A valine on one of the target's helices marks this binding site: a small, greasy side chain with glutamates for neighbours. Beside that helix runs a β-strand whose backbone is available for pairing. The target is a methyltransferase small domain-containing protein from a Halobacteriovoraceae bacterium, and its partner is a 66-residue minibinder.

Target sequence: MDYHQPRFYHFSEDSIWLSKKASELSPNACSVLDIGCGSGVVGIETLNRLKSPKELILLEPQVEFLEYIQNNLEFIKRNIEVEIVNQTLERFNPGRKYDLIVSNPPYFNPKESRPSRDINRLKCRTFENLNLFDFVQLAIGHLNPSGEFYFLARQENPDVKKILSELKGFKVIDQFKDVLLLNFVHE

Starting binder: MEELKEMLRVFQKHGATVRFKIDAKNIKGVEVEIELDKDELKDNKELKEAALKFAKEFLKYFAKKR

Predicted complex (target, then binder):
């Protein structure tokens, strides 16, 4: 897929890897939430691989991504409803829950670690004051009881050990180089 | 598109949540929902001006294509 993306943000093979794993392990999900979706690649790639998806929700706080998300909707291969939500995770209050949550937030993508002269690249840290440990707790609050959450984090992120030791339901399920793929399921 | 982004930033400044609901295969229309506290609208000239400009720019960039 030749997705539209801004020059300050480039999706990676990590996004495709996450999408493949999430869809393989949760193939029957009907609703997909992509948290911090950027240009929407993870959410779209995940949705396209599900058996019978019904809706995709793309949560992105940065307005700079909205035109790219809109243009990327053409890559959705299903007749489903898309909701693009311009809001932070901290303020996201949809009044409902989801079957499958995916996230590759920019803070934890090593290919986005370049010298920071682009103000929009700095803005990709819209989860300011929200470390990975707090992020995952907010995220799982949006899961249906049988829902599953899949996300990426760098192995060296100190919150990974804290998540695995202090929170129930989280596991490392795959690794590529120094990037871990983790999931959460309710016990 | 830059005008639309500026209006969206004004909405964010005032705590609004903006949702775009789209049928992925039949993009005949885009439904936009803006969630606001009722008190934010009263005597808020900046927010009112942003809403009017948003309607104009939205039709220019999103609705007229299909």

Every structure here, and every gain, loss or tie, is a computational estimate rather than a measurement.

The valine is the target's Val63. In the starting design, the binder's first helix covers it with Lys5, Leu8 and Arg9, while the binder's first strand pairs with the target's, backbone to backbone, at Val82, Ile84 and Asn86. A script picks the substitutions, and each mutant is compared with the parent, meaning the best design so far.

K21Q changes a lysine in the binder's strand that rests against the target's Glu83. Should this substitution be made, recognition of the target is predicted to deteriorate. The mutant has no reliable bound position, so there are no new contacts to inspect. Lys21 makes no salt bridge in the parent, but its positive charge may still be useful beside an acidic residue. The lysine stays.

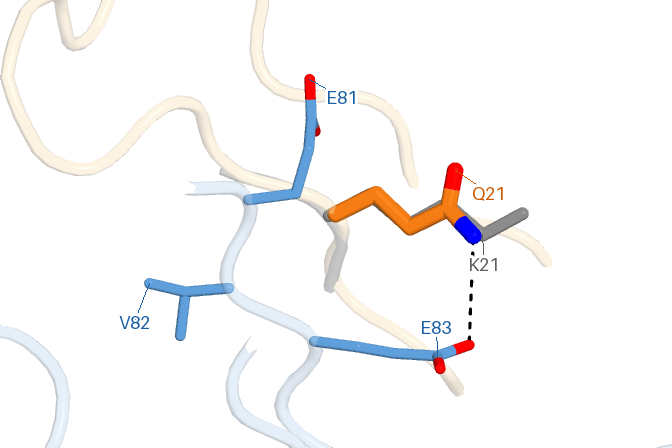
K21Q beside the target's Glu81, Val82 and Glu83, with the old side chain in gray, the new one in orange and target residues in blue. These views use one predicted model apiece and draw its polar contacts as dashes; some don't hold up in repeat predictions, and the text doesn't count them.

L8T moves to the binder's helix, where Leu8 leans on the target's Val63. Here the substitution lowers predicted binding, and the placement of the binder becomes uncertain. Threonine is shorter, more polar and less comfortable in a helix than leucine, so it probably makes a poor cover for a hydrophobic spot.

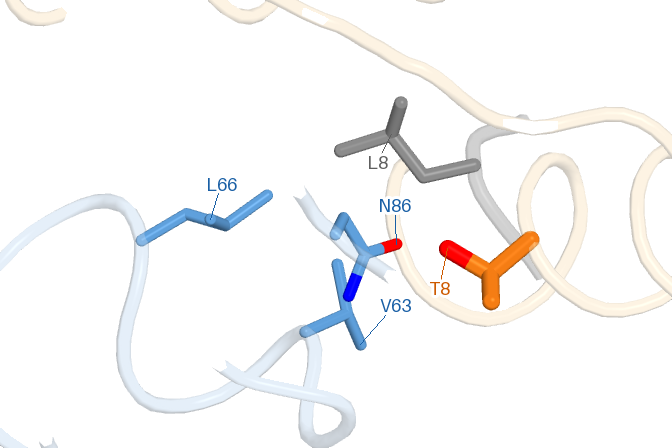
L8T with the target's Val63, Leu66 and Asn86.

K25G removes a side chain from a binder loop. Lys25 hydrogen-bonds to the backbone of the target's Ile76 and lies along Lys77, Arg78 and Asn79. Checked in silico, it looks like a wash. Glycine only grazes Asn79, so the lost contacts seem to be worth little overall, perhaps because they put a positive charge among other positive charges. The parent keeps Lys25.

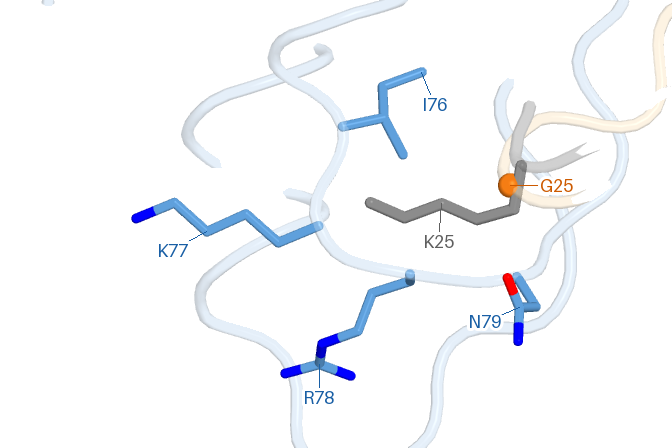
K25G with the target's Ile76, Lys77, Arg78 and Asn79.

L8A trims the binder's leucine on target Val63 to a methyl group. With this change, recognition is expected to suffer, and no convincing complex emerges. Alanine is nonpolar and very much at home in a helix, which suggests that the trouble it shares with threonine is a lack of reach.

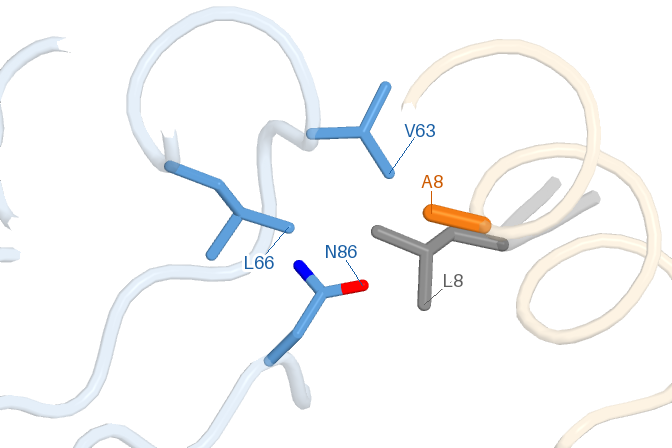
L8A with the target's Val63, Leu66 and Asn86.

L8M exchanges that same leucine, still resting on Val63, for an unbranched side chain. Here the substitution raises computed binding. Met8 keeps Val63 and also reaches the target's Leu66 and Asn86, while the binder's Met1 picks up a contact with Leu66. The likely advantage is that methionine is long and flexible enough to follow the surface while remaining hydrophobic. This mutant becomes the parent.

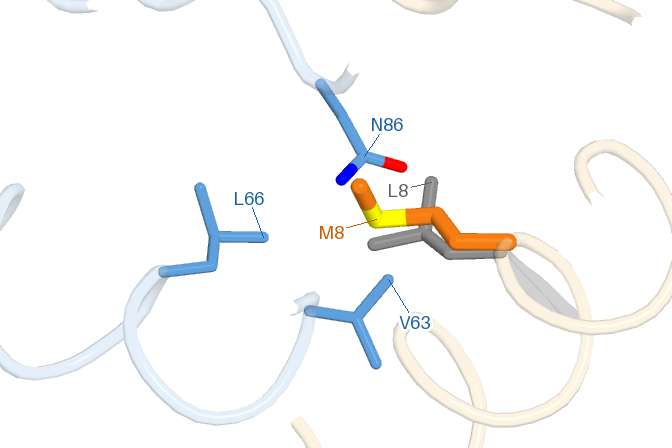
L8M with the target's Val63, Leu66 and Asn86.

F20K alters the middle of the binder's strand. Phe20 sits against the target's Leu66 and Ile84, and its backbone hydrogen-bonds with that of Ile84. In silico, this looks like a major downgrade, with no dependable docking arrangement. Lysine probably fails because its charged tip would have to give up water among hydrocarbon side chains that offer nothing in return.

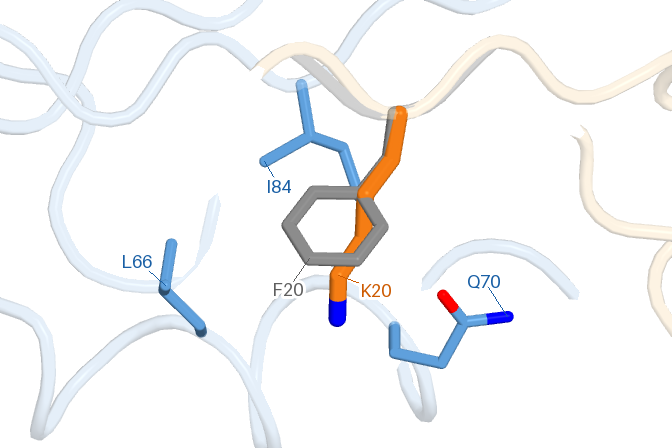
F20K with the target's Leu66, Gln70 and Ile84.

Q12E turns an amide into an acid on the binder's helix, where Gln12 hydrogen-bonds to the backbone of the target's Pro61. Should it be made, predicted recognition will deteriorate sharply. The mutant cannot be placed with confidence, but chemistry suggests a reason. Proline's backbone offers only a carbonyl oxygen, which needs a hydrogen-bond donor. Glutamine is one, whereas charged glutamate, despite its nearly identical shape, is not.

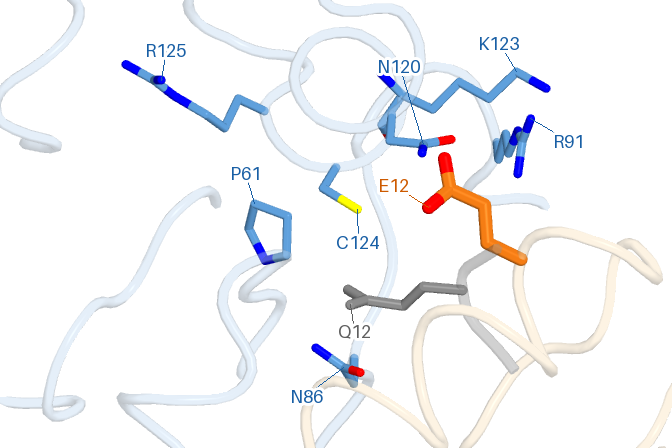
Q12E with nearby target residues, including Pro61, Asn86 and Arg91.

E2Q makes the opposite exchange at the binder's Glu2, which sits near another negative charge, the target's Glu67. Here the substitution keeps modelled binding steady. Gln2 removes the pairing of like charges but finds no lasting contact of its own. The repulsion is probably mild to begin with, as it often is where water can screen it, and Glu2 remains.

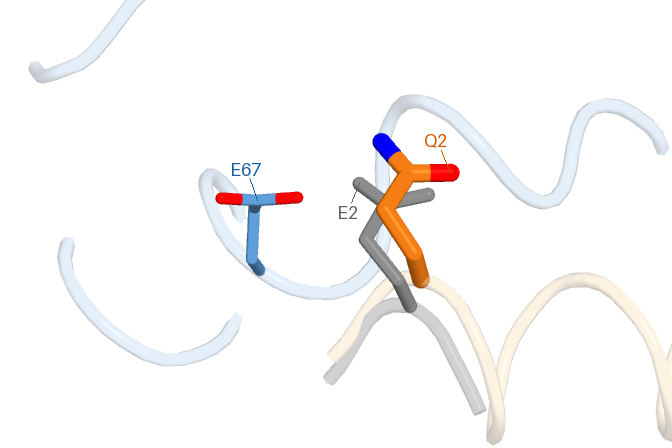
E2Q with the target's Glu67.

F20M replaces the binder's aromatic ring on target Leu66 and Ile84 with a flexible chain. The computed comparison looks like a draw. Met20 touches both residues and preserves the backbone bond to Ile84, and the binder's Arg19 gains a hydrogen bond to the backbone of the target's Asn93. The patch apparently needs hydrophobic bulk without insisting on a ring. With no clear gain, the parent retains Phe20.

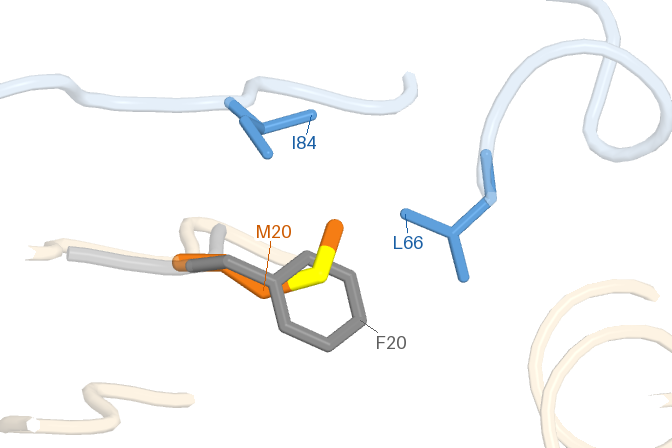
F20M with the target's Leu66 and Ile84.

R9L changes a binder helix residue with a double role: Arg9 lies against the target's Val63 and forms a salt bridge with Glu64. Make this substitution, and recognition is expected to fall steeply. No trustworthy bound structure remains. Leucine could in principle cover a valine, but it has nothing to offer a glutamate, so the missing salt bridge is the likeliest cause.

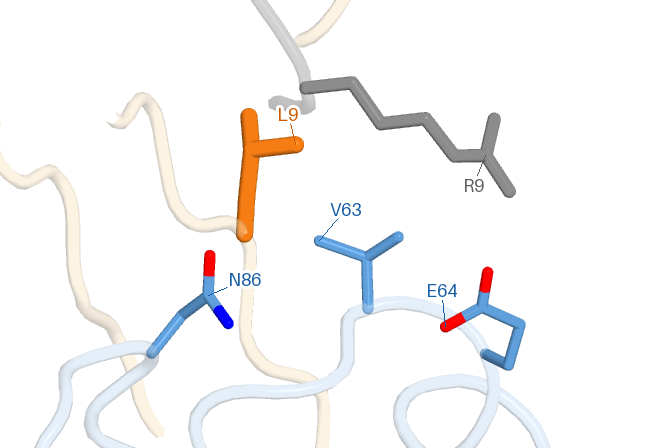
R9L, laid onto the parent's pose, with the target's Val63, Glu64 and Asn86.

F20D puts a short acid where the binder's Phe20 meets the target's Leu66 and Ile84. Here predicted binding drops a long way, and the complex is no longer well defined. Aspartate would cover little of the patch and is a poor strand former too. Since either charge fares badly while methionine is tolerated, hydrophobicity appears to be what matters at this position.

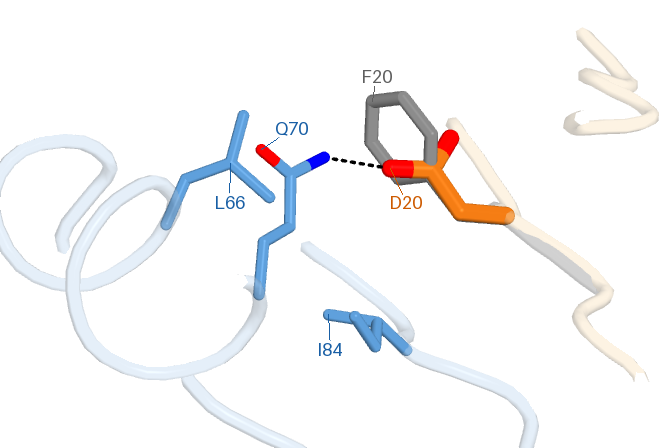
F20D with the target's Leu66, Gln70 and Ile84.

M8W brings the largest side chain to the spot where the binder's Met8 spans target Val63, Leu66 and Asn86. Checked computationally, it looks like a severe step down, leaving the binder without a credible position. Tryptophan's rigid rings probably cannot fit where methionine bends. Together with the threonine and alanine mutants, this points to a space that rewards reach but limits bulk.

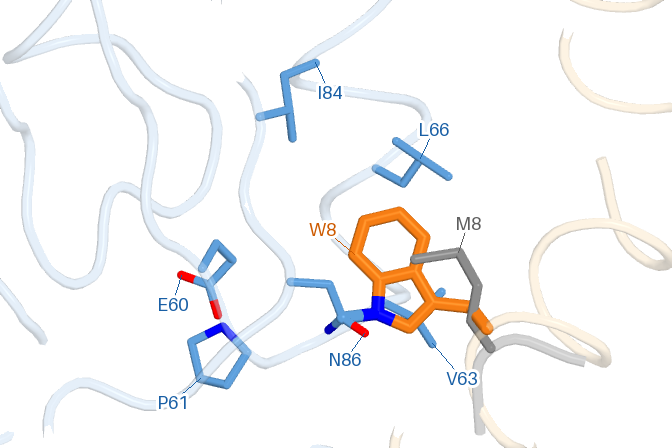
M8W with surrounding target residues, including Val63, Leu66, Ile84 and Asn86.

A24S adds a hydroxyl just past the binder's strand. Ala24 touches the target's Ile76 and Ile80 and shares a backbone hydrogen bond with Ile80. Should the substitution be made, recognition is predicted to improve. Ser24 gives up Ile76 but keeps the Ile80 interactions, and its side chain hydrogen-bonds to the backbone of Arg78 and Ile80. A small polar group seems well suited to the backbone this target loop presents.

Contacts shift elsewhere as well and may contribute. The binder's Ala16 gains a backbone hydrogen bond to target Gln87, and its Ile22 and Ile27 settle against target Ile84 and Leu73 respectively, while its Lys25 leaves target Arg78. Ser24 joins Met8 in the parent.

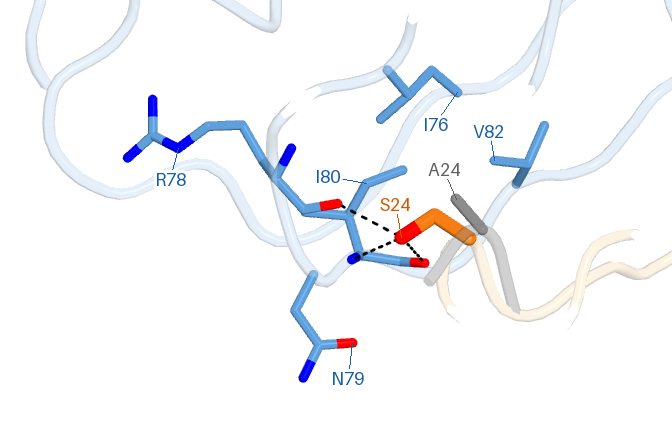
A24S with the target's Ile76, Arg78, Asn79, Ile80 and Val82.

R19I changes a binder strand residue that lies across the target's Glu83 and Val85 and makes a salt bridge with Glu83. Here the substitution raises predicted binding. Ile19 loses the salt bridge but stays in contact with both residues. Its β-branched shape favors a strand and makes a good hydrophobic neighbour for valine, which plausibly outweighs the lost charge pair. Ile19 is carried forward.

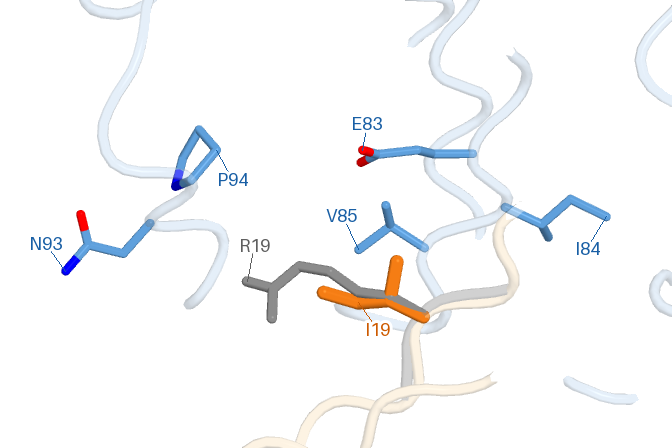
R19I with the target's Glu83, Ile84, Val85, Asn93 and Pro94.

K13P affects a lysine in the binder's first helix that has no persistent contact with the target. In silico, it looks like a heavy downgrade, and the binding mode becomes unclear. The damage is probably indirect. Proline lacks the backbone hydrogen that a helix relies on, and a distortion here could displace the binder's nearby Gln12 and Arg9.

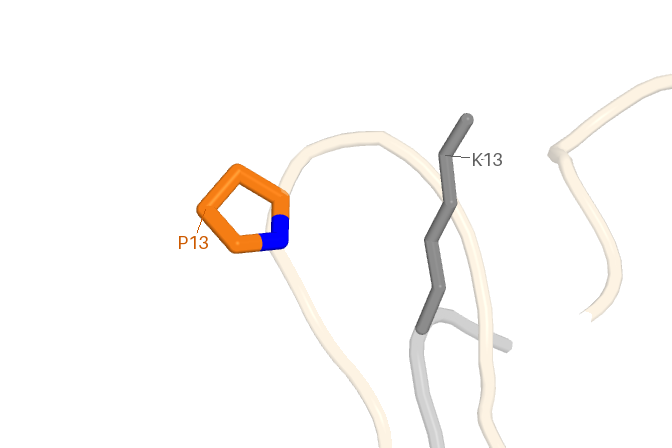
K13P, laid onto the parent's pose, with no target residue close enough to be drawn.

D23N neutralizes an aspartate at the end of the binder's strand that only brushes the target's Ile80. With this change, recognition is expected to continue much as before. Asn23 rests against the target's Glu81 and hydrogen-bonds to it, but that bond may do little more than replace one to water. The parent keeps Asp23.

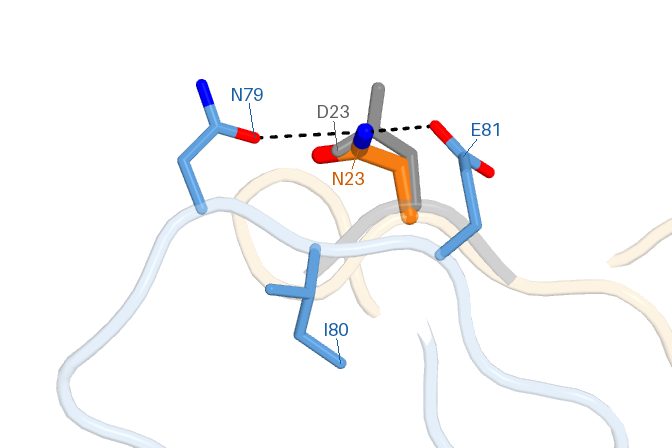
D23N with the target's Asn79, Ile80 and Glu81.

L4F enlarges a binder helix residue in glancing contact with the target's Leu66. Here the substitution greatly lowers computed binding. Phe4 finds no stable partner on the target, the binder's Gln12 stops resting on target Asn86, and its Glu2 is no longer near target Glu67. The ring may nudge the helix out of place, though these modest changes do not explain so large a loss. Leu4 stays.

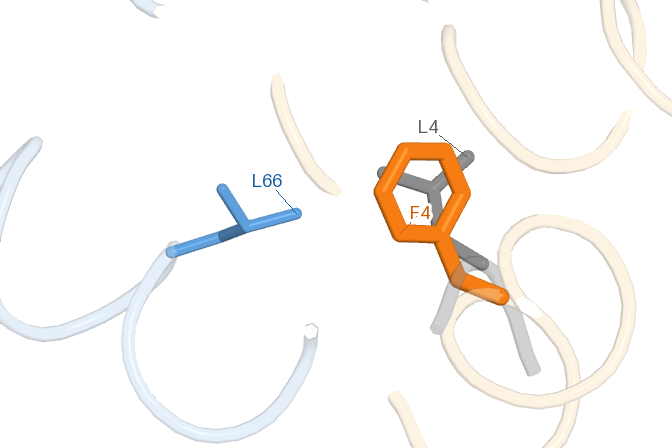
L4F with the target's Leu66.

The best design overall carries L8M, R19I and A24S. It is predicted to bind far better than the starting design, and its interface is modelled with confidence.

Final binder: MEELKEMMRVFQKHGATVIFKIDSKNIKGVEVEIELDKDELKDNKELKEAALKFAKEFLKYFAKKR

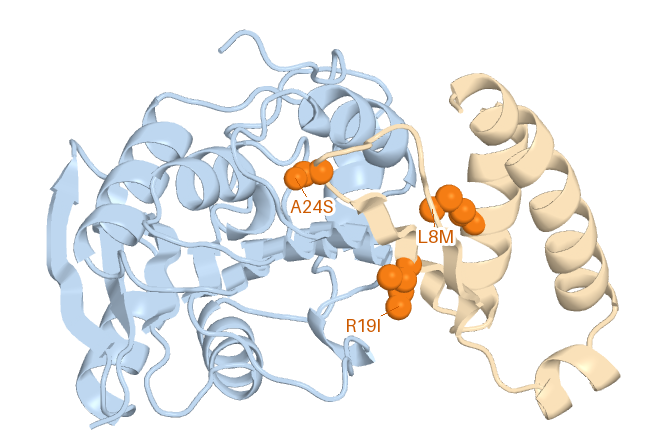
The whole final complex, with the target in pale blue, the binder in pale orange and the side chains changed by L8M, R19I and A24S as orange spheres.

The predictions favor a binder that lays a helix over the target's Val63 and pairs a strand with the stretch from Val82 to Asn86. On the binder's helix, position 8 does best with a long, flexible hydrophobic side chain, with methionine ahead of leucine. Position 9 favors arginine, which reaches target Glu64, and position 12 a hydrogen-bond donor such as glutamine for the backbone of target Pro61.

Along the binder's strand, they favor isoleucine at 19 beside target Val85, phenylalanine or methionine at 20 against Leu66 and Ile84, and lysine at 21 next to Glu83. Just beyond, serine at 24 ties into the backbone of the target's loop. Binder positions 2, 23 and 25 appear more forgiving, at least for the substitutions tried.

The changes they disfavor are short or very bulky side chains at 8, a charge at 20, an acid at 12, and trading away the positive residues at 9 and 21. The binder's first helix also needs care where it hardly meets the target, since phenylalanine at 4 and proline at 13 both carry a large predicted cost.